# Mutating an antibody Fv against NifT

The target was the putative nitrogen fixation protein NifT from Gammaproteobacteria.

Target sequence: MANIILRQRADGMHCYIAKKDLEAKVTFLEFDRPDYWGGRIELESGQDWFIAPLTARPAFPVTLRAKKCES

Starting heavy (HC) and light (LC) chains, each numbered sequentially: VH: QVQLVQSGAEVKKPGSSVKVSCKASGYTSTRVLDNWVRQAPGQGLEYLGIIPFYYGDTNYNEKFKGRVTITADKSTSTAYMELSSLRSEDTAVYYCARDEVGRGLRLEADWVWGQGTMVTVSS VL: DVVMTQSPLSLPVTLGQPASISCRSSQSLLYSGGDLMLYWFQQRPGQSPRRLIYQASNRFSGVPDRFSGSGSGTDFTLKISRVEAEDVGVYYCMQSLQQPFTFGQGTKLEIK

Backbone model:
């Protein structure tokens, strides 16, 4: 589990992982419903992370707990 | 096919609590949301709250001011709604309803309702 | 909270004739990607509610095609092309854009 920061930018959503000082564009979000938001995120860097689904879409920017996925 | 079976009718005194169960049966995925709704006799539907069954990020209607608690027991495939400090106006049929979220199809839904549980609050 | 207002609250209809039920929201129900976060449910006398329509216009599996939904932004309609005796009951709209979800008051459909 690590803290990630999600930001909306003009070119899409970006993910920052402070522990790794890494920022990458989000290329996929598994669940994008207003009542079931999150799941697996895929980054342009090739990493996948998991956010336990939320019952509301968060306001951005947001800091969330996420788990790095095994491939 | 998924079915939701709720616990039986209850008669309660004002000031007490009630805990309604909702057991899911059949094949289910982990992508499920359990909603709780009530209906007073002769009245419309009123939303109580929601739980993602496997992840536990609950959201409650603030109208109930912390009197509602929604929980899930994965080992028995059962969700629970507890309403405390009961009043006569809490007399209603209480429903659970499950929404299954489609994989990769963010907008697809599949709602199933339980049979309802009558809770009568009388002195 | 998003307020949902249904009209009419009582709808007597002759068998075989069309019926139309209106639902209005106090704010737009449009979500990212253009989808409208509105459900319709049917409750027959003495029964639990049952699913009819999701995202304003999509029928759930097993719902007869005489039921259709439409709408935009804040203004939604459920139509029954030819009312049958089994359609008697109360119809509710519900928004699912914002917690807590909220229902309309219900429209009671009766055969006259």
């Amino acid at each position: 589990m690590a803290n990630i920061i999600l930001r909306q930018r003009a070119d899409g959503m970006h993910c920052y992982i402070a522990k790794k000082d890494l920022e990458a564009k989000v290329t996929f979000l598994e669940f994008d419903r207003p009542d079931y938001w999150g799941g697996r995120i895929e980054l342009e860097s090739g990493q996948d992370w998991f956010i336990a689904p939320l019952t509301a879409r968060p306001a951005f920017p947001v800091t969330l707990r996420a788990k790095k996925c095994e491939s | 096919q998924v079915q939701l079976v709720q616990s039986g009718a209850e008669v309660k005194k004002p000031g007490s609590s009630v805990k309604v169960s909702c057991k899911a049966s059949g094949y289910t995925s982990t992508r499920v949301l359990d909603n709780w709704v009530r209906q007073a006799p002769g009245q419309g539907l009123e939303y109580l709250g929601i739980i993602p069954f496997y992840y536990g990020d609950t959201n409650y209607n603030e109208k109930f001011k912390g009197r509602v608690t929604i929980t899930a027991d994965k080992s028995t495939s059962t969700a629970y709604m507890e309403l405390s400090s009961l009043r006569s106006e809490d007399t209603a049929v209480y429903y659970c309803a499950r929404d299954e979220v489609g994989r990769g199809l963010r907008l697809e839904a599949d709602w199933v309702w339980g049979q309802g549980t009558m809770v009568t609050v009388s002195s | 909270d998003v307020v949902m207002t249904q009209s009419p609250l009582s709808l007597p209809v002759t068998l075989g004739q069309p019926a139309s039920i209106s639902c209005r929201s106090s704010q737009s129900l449009l979500y990212s990607g253009g989808d409208l976060m509105l459900y319709w449910f049917q409750q027959r006398p003495g029964q639990s509610p049952r699913r009819l329509i999701y995202q304003a216009s999509n029928r759930f599996s097993g719902v007869p095609d005489r039921f259709s939904g439409s709408g935009s932004g804040t203004d939604f309609t459920l139509k029954i092309s030819r009312v049958e005796a089994e359609d008697v009951g109360v119809y509710y709209c519900m928004q699912s854009l914002q917690q807590p979800f909220t229902f309309g008051q219900g429209t009671k459909l009766e055969i006259k």

All structures and outcomes here are a model's predictions, plausible but never checked by experiment.

## 1. LC L97->Y

Once LC L97->Y was introduced, the Fv became a much weaker predicted binder than the start, which remained the incumbent. The CDR-L3 leucine had rested against target P34, whereas tyrosine only grazed it. CDR-H2 also lost contacts with target A52 and T55, suggesting that the larger ring disturbed the fit well beyond its own site.

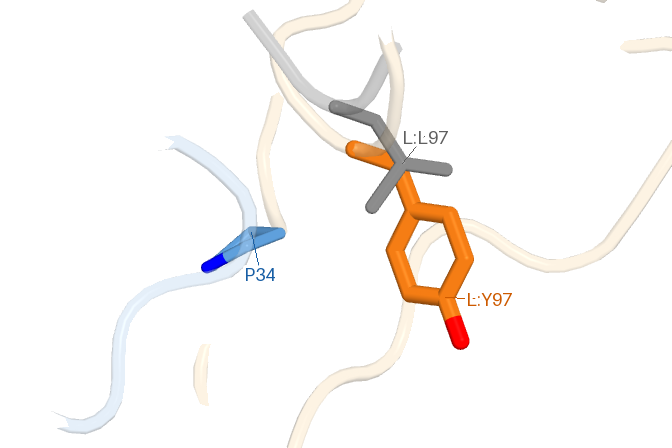
LC L97->Y beside target P34, with the old side chain gray, the new one orange and the target blue. In every panel, a dashed line is a polar contact in that particular model; a bond that most other predictions lack is treated as absent in the text.

## 2. HC R106->N/LC S96->T

Next to the incumbent, the HC R106->N/LC S96->T design was predicted to bind worse. Neither position made much contact before or after. Elsewhere, HC R31 gained a salt bridge to target E30, but hydrogen bonds from HC D57 to target T55 and from HC E108 to target R33 disappeared. The cost was probably indirect, and either mutation could have caused it.

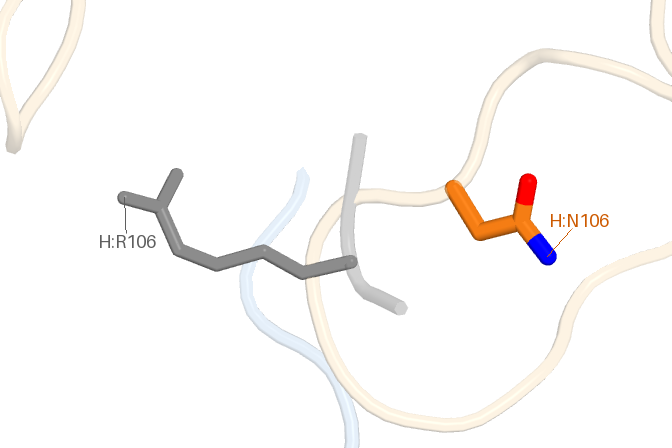
HC R106->N, with the old binder laid onto the new pose and no target residue near enough to draw.

## 3. HC R106->L/LC F101->I

HC R106->L/LC F101->I likely made the Fv a far looser binder than the incumbent. The model could not place this design reliably, so its contacts were unknown. LC F101 in CDR-L3 had lain against target D35, while HC R106 had no stable partner. That made the lost ring a suspect, though the two mutations were not separated.

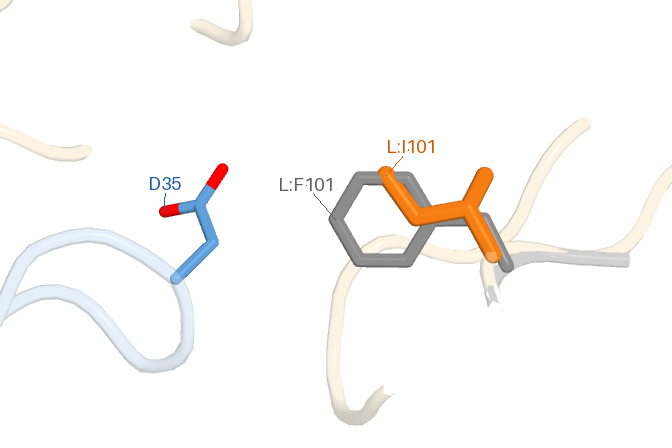
LC F101->I near target D35, with the variant laid onto the earlier pose.

## 4. HC N59->Q

For HC N59->Q, predicted affinity fell relative to the incumbent. The CDR-H2 asparagine had hardly reached target T55, and the longer glutamine hydrogen-bonded to both its backbone and side chain. However, HC D57 lost its own bonds to that threonine, and HC I50 lost its packing there. Glutamine seemed to displace neighbours that were already serving the site.

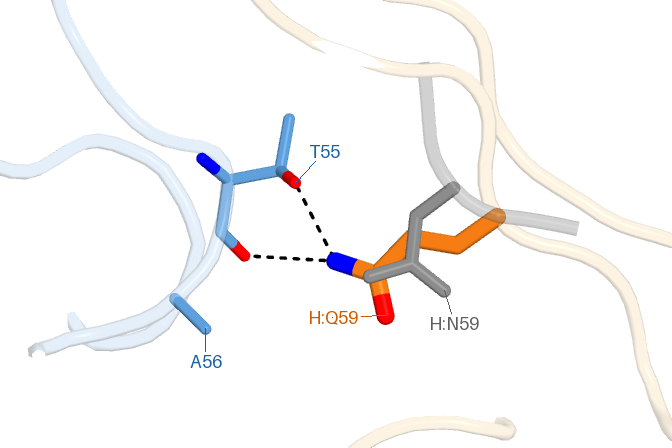
HC N59->Q with target T55 and A56.

## 5. LC Y31->K

For LC Y31->K, computed affinity declined sharply. This CDR-L1 tyrosine had hydrogen-bonded to target D32 and lain against target D32, R33, P34 and R57. With lysine, no dependable binding mode emerged. A flexible cation might pair with the aspartate, but it presumably made a poor substitute for a broad ring beside two arginines.

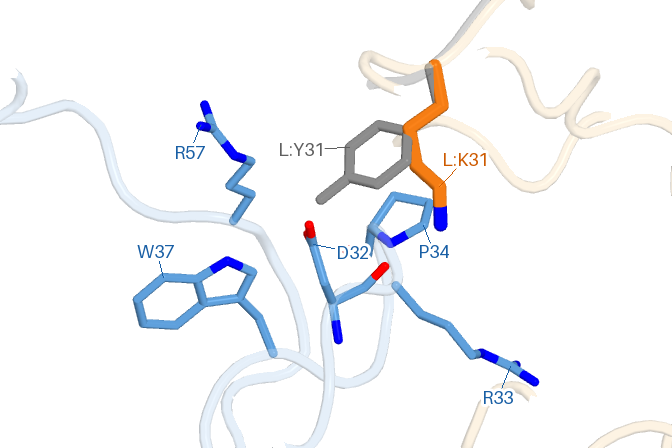
LC Y31->K laid onto the earlier pose, with target D32, R33, P34, W37 and R57.

## 6. HC D99->Q

Following HC D99->Q, predicted binding was enhanced, and this design became the incumbent. The CDR-H3 aspartate had formed a salt bridge with target R33 while sitting close to the like charge of target D35. Neutral glutamine hydrogen-bonded to D35 instead, and HC E108 took over the bridge to R33. In these surroundings, easing the repulsion while keeping the arginine paired probably explained the gain.

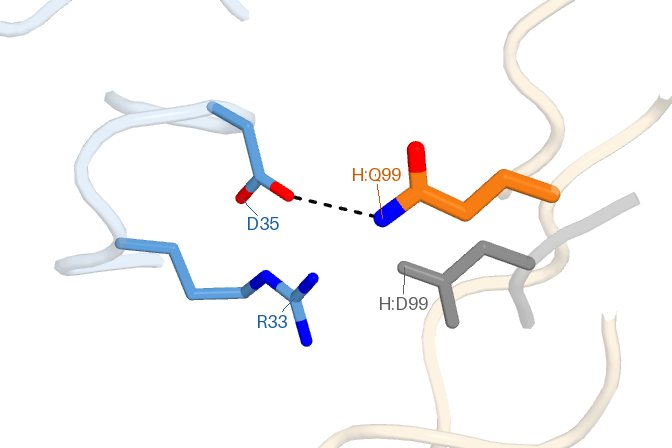
HC D99->Q with target R33 and D35.

## 7. LC L97->F

With LC L97->F in place, the Fv became a weaker binder in the model. Like tyrosine earlier, phenylalanine only brushed target P34, and the salt bridge between HC E108 and target R33 was lost too. Both aromatics had now given up the proline contact, suggesting that leucine's smaller, branched shape fitted better.

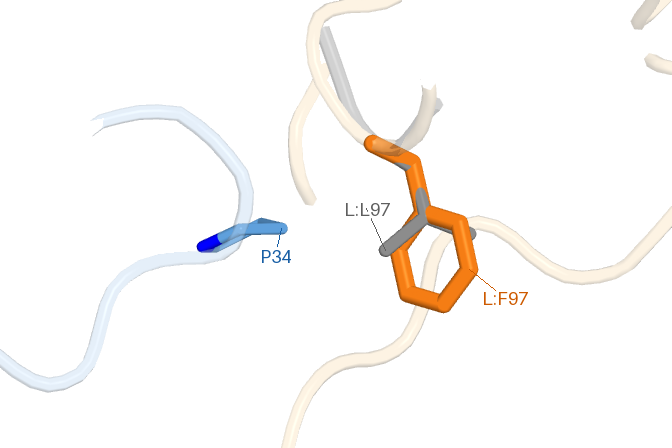
LC L97->F beside target P34.

## 8. LC Y31->L

Compared with the incumbent, LC Y31->L was predicted to bind far worse, and its placement on the target was uncertain. Leucine offered neither the hydroxyl that bonded to target D32 nor the flat face that met target R33, P34 and R57. Since a neutral replacement fared as badly as lysine, the loss of tyrosine itself was the likelier problem.

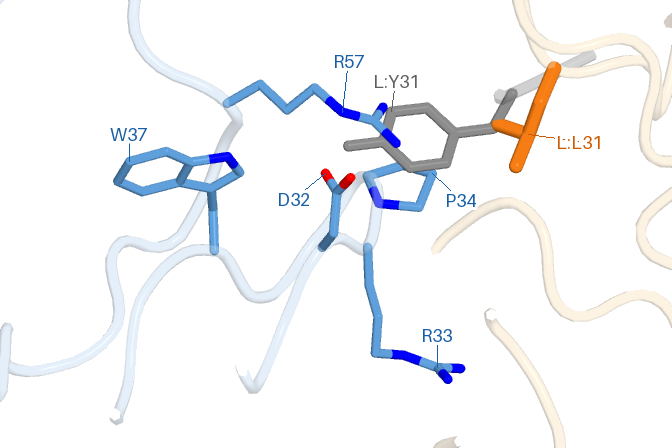
LC Y31->L with target D32, R33, P34, W37 and R57.

## 9. HC I50->H/Q99->K

HC I50->H/Q99->K likely left the Fv a much looser binder than the incumbent. Histidine traded isoleucine's packing against target T55 for hydrogen bonds to the backbone of target D35 and T55. Lysine formed a salt bridge with D35 but brought positive charge near target R33. Packing by HC R31 on target Y36 and LC L97 on target P34 also vanished. Repulsion and lost packing may have outweighed the new bonds, but neither mutation could be blamed alone.

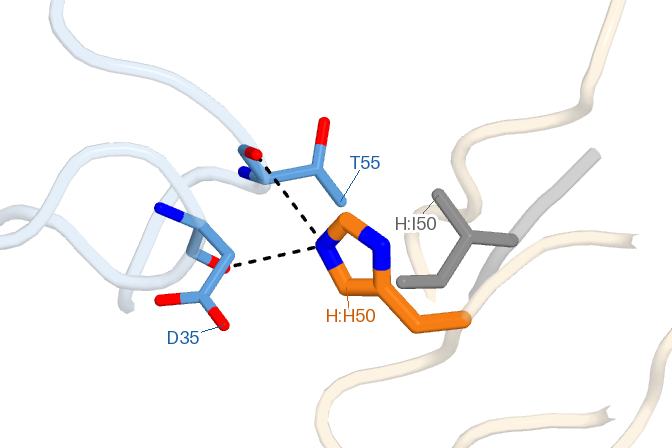
HC I50->H with target D35 and T55.

## 10. HC D57->I/E108->Y

For HC D57->I/E108->Y, modelled affinity dropped below the incumbent's. Isoleucine stayed against target L54 and used its backbone to bond with target P53 and T55. Tyrosine replaced the salt bridge to target R33 with a backbone hydrogen bond. As in the previous design, HC R31 and LC L97 lost packing on target Y36 and P34, which may have mattered as much as removing either acid.

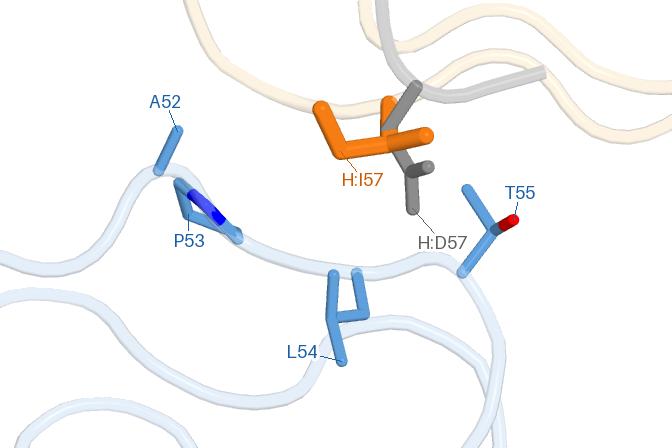
HC D57->I with target A52, P53, L54 and T55.

## 11. LC M37->Y/F101->R

For LC M37->Y/F101->R, predicted affinity improved, and both mutations were carried forward. Tyrosine sat against target P34, as methionine had. Arginine gave target D35 a salt bridge where phenylalanine had offered only a nonpolar surface, and HC D57 regained a hydrogen bond to target T55. Charge pairing was an attractive explanation, though this design did not isolate it.

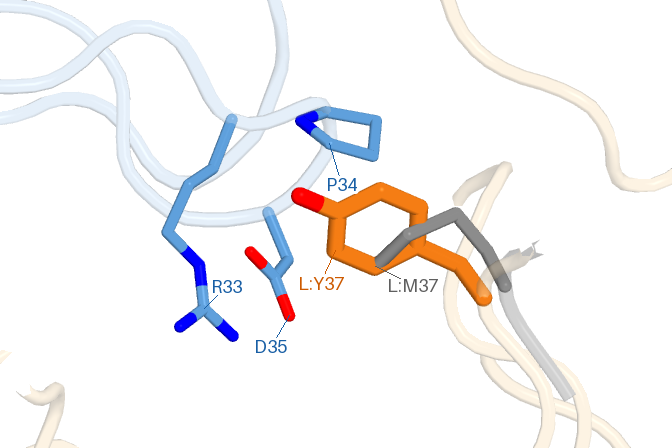
LC M37->Y with target R33, P34 and D35.

## 12. HC P52->A

After HC P52->A, computed binding was stronger, giving a new incumbent. The CDR-H2 proline had pressed against target T55, whereas alanine only skimmed target Y36, P53 and T55. The gains came nearby: the HC T30 backbone bonded to target Y36, HC L33 met target D35, and HC D57 settled against T55. A smaller, less constrained residue may have let the surrounding loops seat more closely.

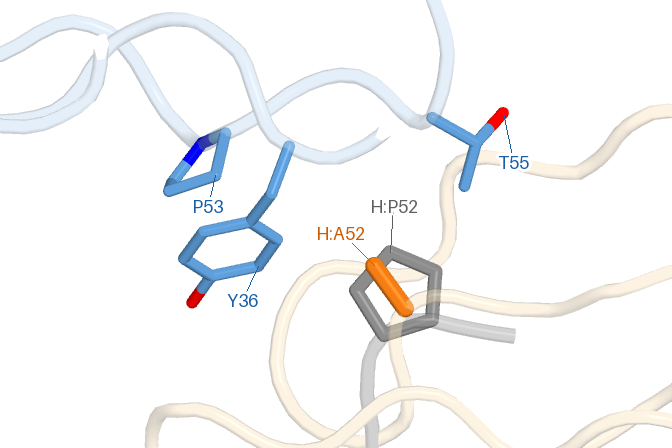
HC P52->A with target Y36, P53 and T55.

## 13. HC Q99->E

Once HC Q99->E was introduced, predicted binding was neither tighter nor weaker, so glutamine stayed. Glutamate exchanged the hydrogen bond to target D35 for a salt bridge to target R33, again putting an acid near D35. It may have been tolerated better than the original aspartate because it was longer, or because LC R101 now offset the charge on D35.

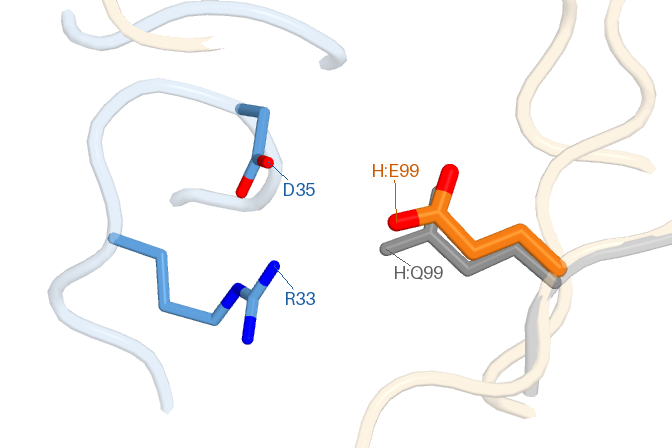
HC Q99->E with target R33 and D35.

## 14. LC Y37->V

Next to the incumbent, LC Y37->V was predicted to bind about equally well, and it was not kept. Valine still lay against target P34, although LC L97 lost its contact there. An aromatic ring thus seemed unnecessary at this position, which pointed indirectly to LC R101 as the main contributor in design 11.

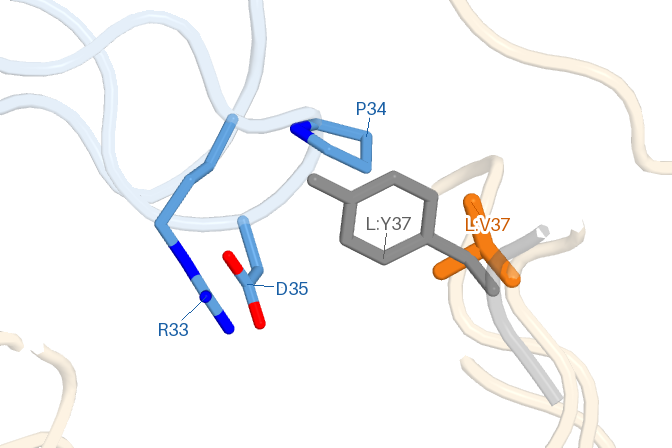
LC Y37->V with target R33, P34 and D35.

## 15. HC Y55->R

HC Y55->R likely loosened binding relative to the incumbent. The CDR-H2 tyrosine had covered a nonpolar patch formed by target F50, A52 and P53, and arginine kept only the latter two. Backbone hydrogen bonds from HC T30 to target Y36 and HC L107 to target R33 also went. The patch apparently suited an aromatic ring better than a flexible, charged chain.

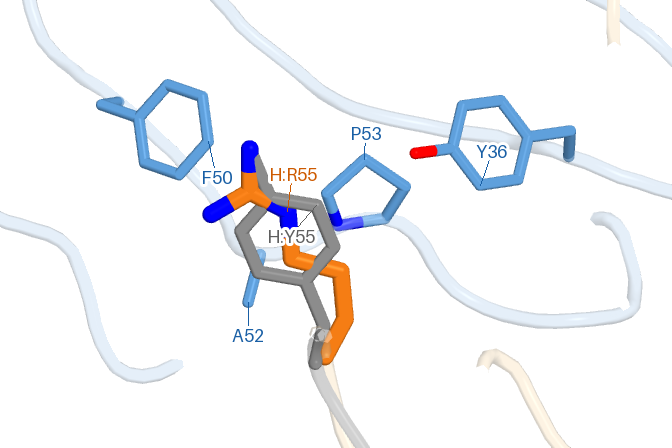
HC Y55->R with target Y36, F50, A52 and P53.

## 16. LC S32->R

For LC S32->R, expected affinity stayed roughly level, and the incumbent stood. The CDR-L1 serine had scarcely contacted target D32. Arginine reached it to form a salt bridge, but also lay against the positively charged target R57. Attraction and repulsion plausibly cancelled.

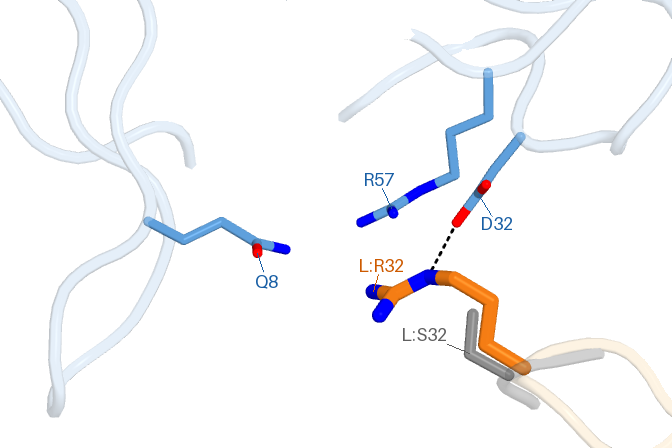
LC S32->R with target Q8, D32 and R57.

## 17. HC L33->Y

For HC L33->Y, modelled affinity declined. The CDR-H1 leucine had nestled against target D35 and Y36. Tyrosine kept the Y36 contact and hydrogen-bonded to D35, but HC Q99 lost its bond to that aspartate. The light chain also gained hydrogen bonds to target R33 and D35, yet these apparently did not repay the disruption of the existing fit.

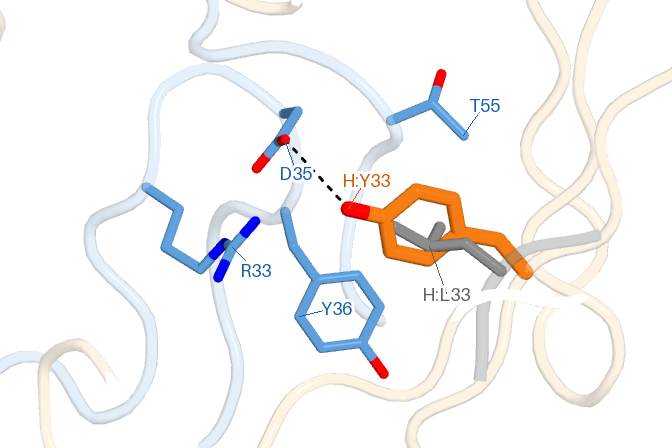
HC L33->Y with target R33, D35, Y36 and T55.

## 18. HC L107->S/E108->T

Following HC L107->S/E108->T, predicted binding was essentially unaltered, and neither mutation was adopted. Serine preserved the bond to target R33, which ran through the binder's backbone. Threonine gave up glutamate's salt bridge and hardly reached that arginine. The bridge therefore looked dispensable here, unless the serine compensated for it.

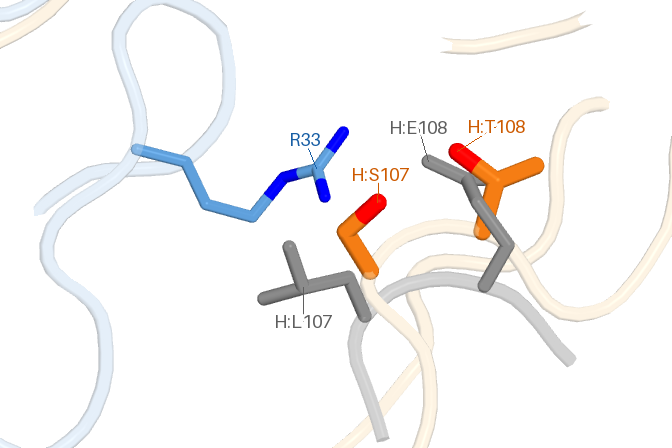
HC L107->S/E108->T with target R33.

## The final design and what NifT wants

The best design was number 12, carrying HC P52->A/D99->Q and LC M37->Y/F101->R. It was predicted to bind far better than the start, with a confidently modelled interface.

Final sequences: VH: QVQLVQSGAEVKKPGSSVKVSCKASGYTSTRVLDNWVRQAPGQGLEYLGIIAFYYGDTNYNEKFKGRVTITADKSTSTAYMELSSLRSEDTAVYYCARQEVGRGLRLEADWVWGQGTMVTVSS VL: DVVMTQSPLSLPVTLGQPASISCRSSQSLLYSGGDLYLYWFQQRPGQSPRRLIYQASNRFSGVPDRFSGSGSGTDFTLKISRVEAEDVGVYYCMQSLQQPRTFGQGTKLEIK

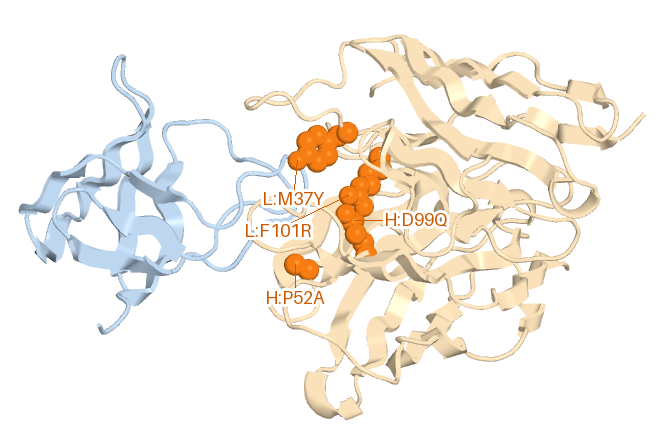
The final complex, with the target pale blue, the binder pale orange and side chains that differ from the start as orange spheres.

The predictions favored a close fit around the target loop from D32 to Y36. That meant tyrosine at LC 31, leucines at LC 97 and HC 33, and a residue at LC 37 able to rest against target P34, where valine served as well as tyrosine. Target D35 was well matched by arginine at LC 101 and glutamine at HC 99, with glutamate an equal alternative in the final background.

Along the target stretch from F50 to T55, the predictions favored tyrosine at HC 55 over the nonpolar patch and a small alanine at HC 52, with HC I50, D57 and N59 left in place around target T55.

They disfavored replacing LC Y31 or HC Y55, putting aromatics at LC 97 or HC 33, and adding hydrogen bonds that displaced existing ones. Because the target's acids and arginines lay side by side, a new salt bridge brought no predicted gain at HC 99 or LC 32, where it also placed like charges together.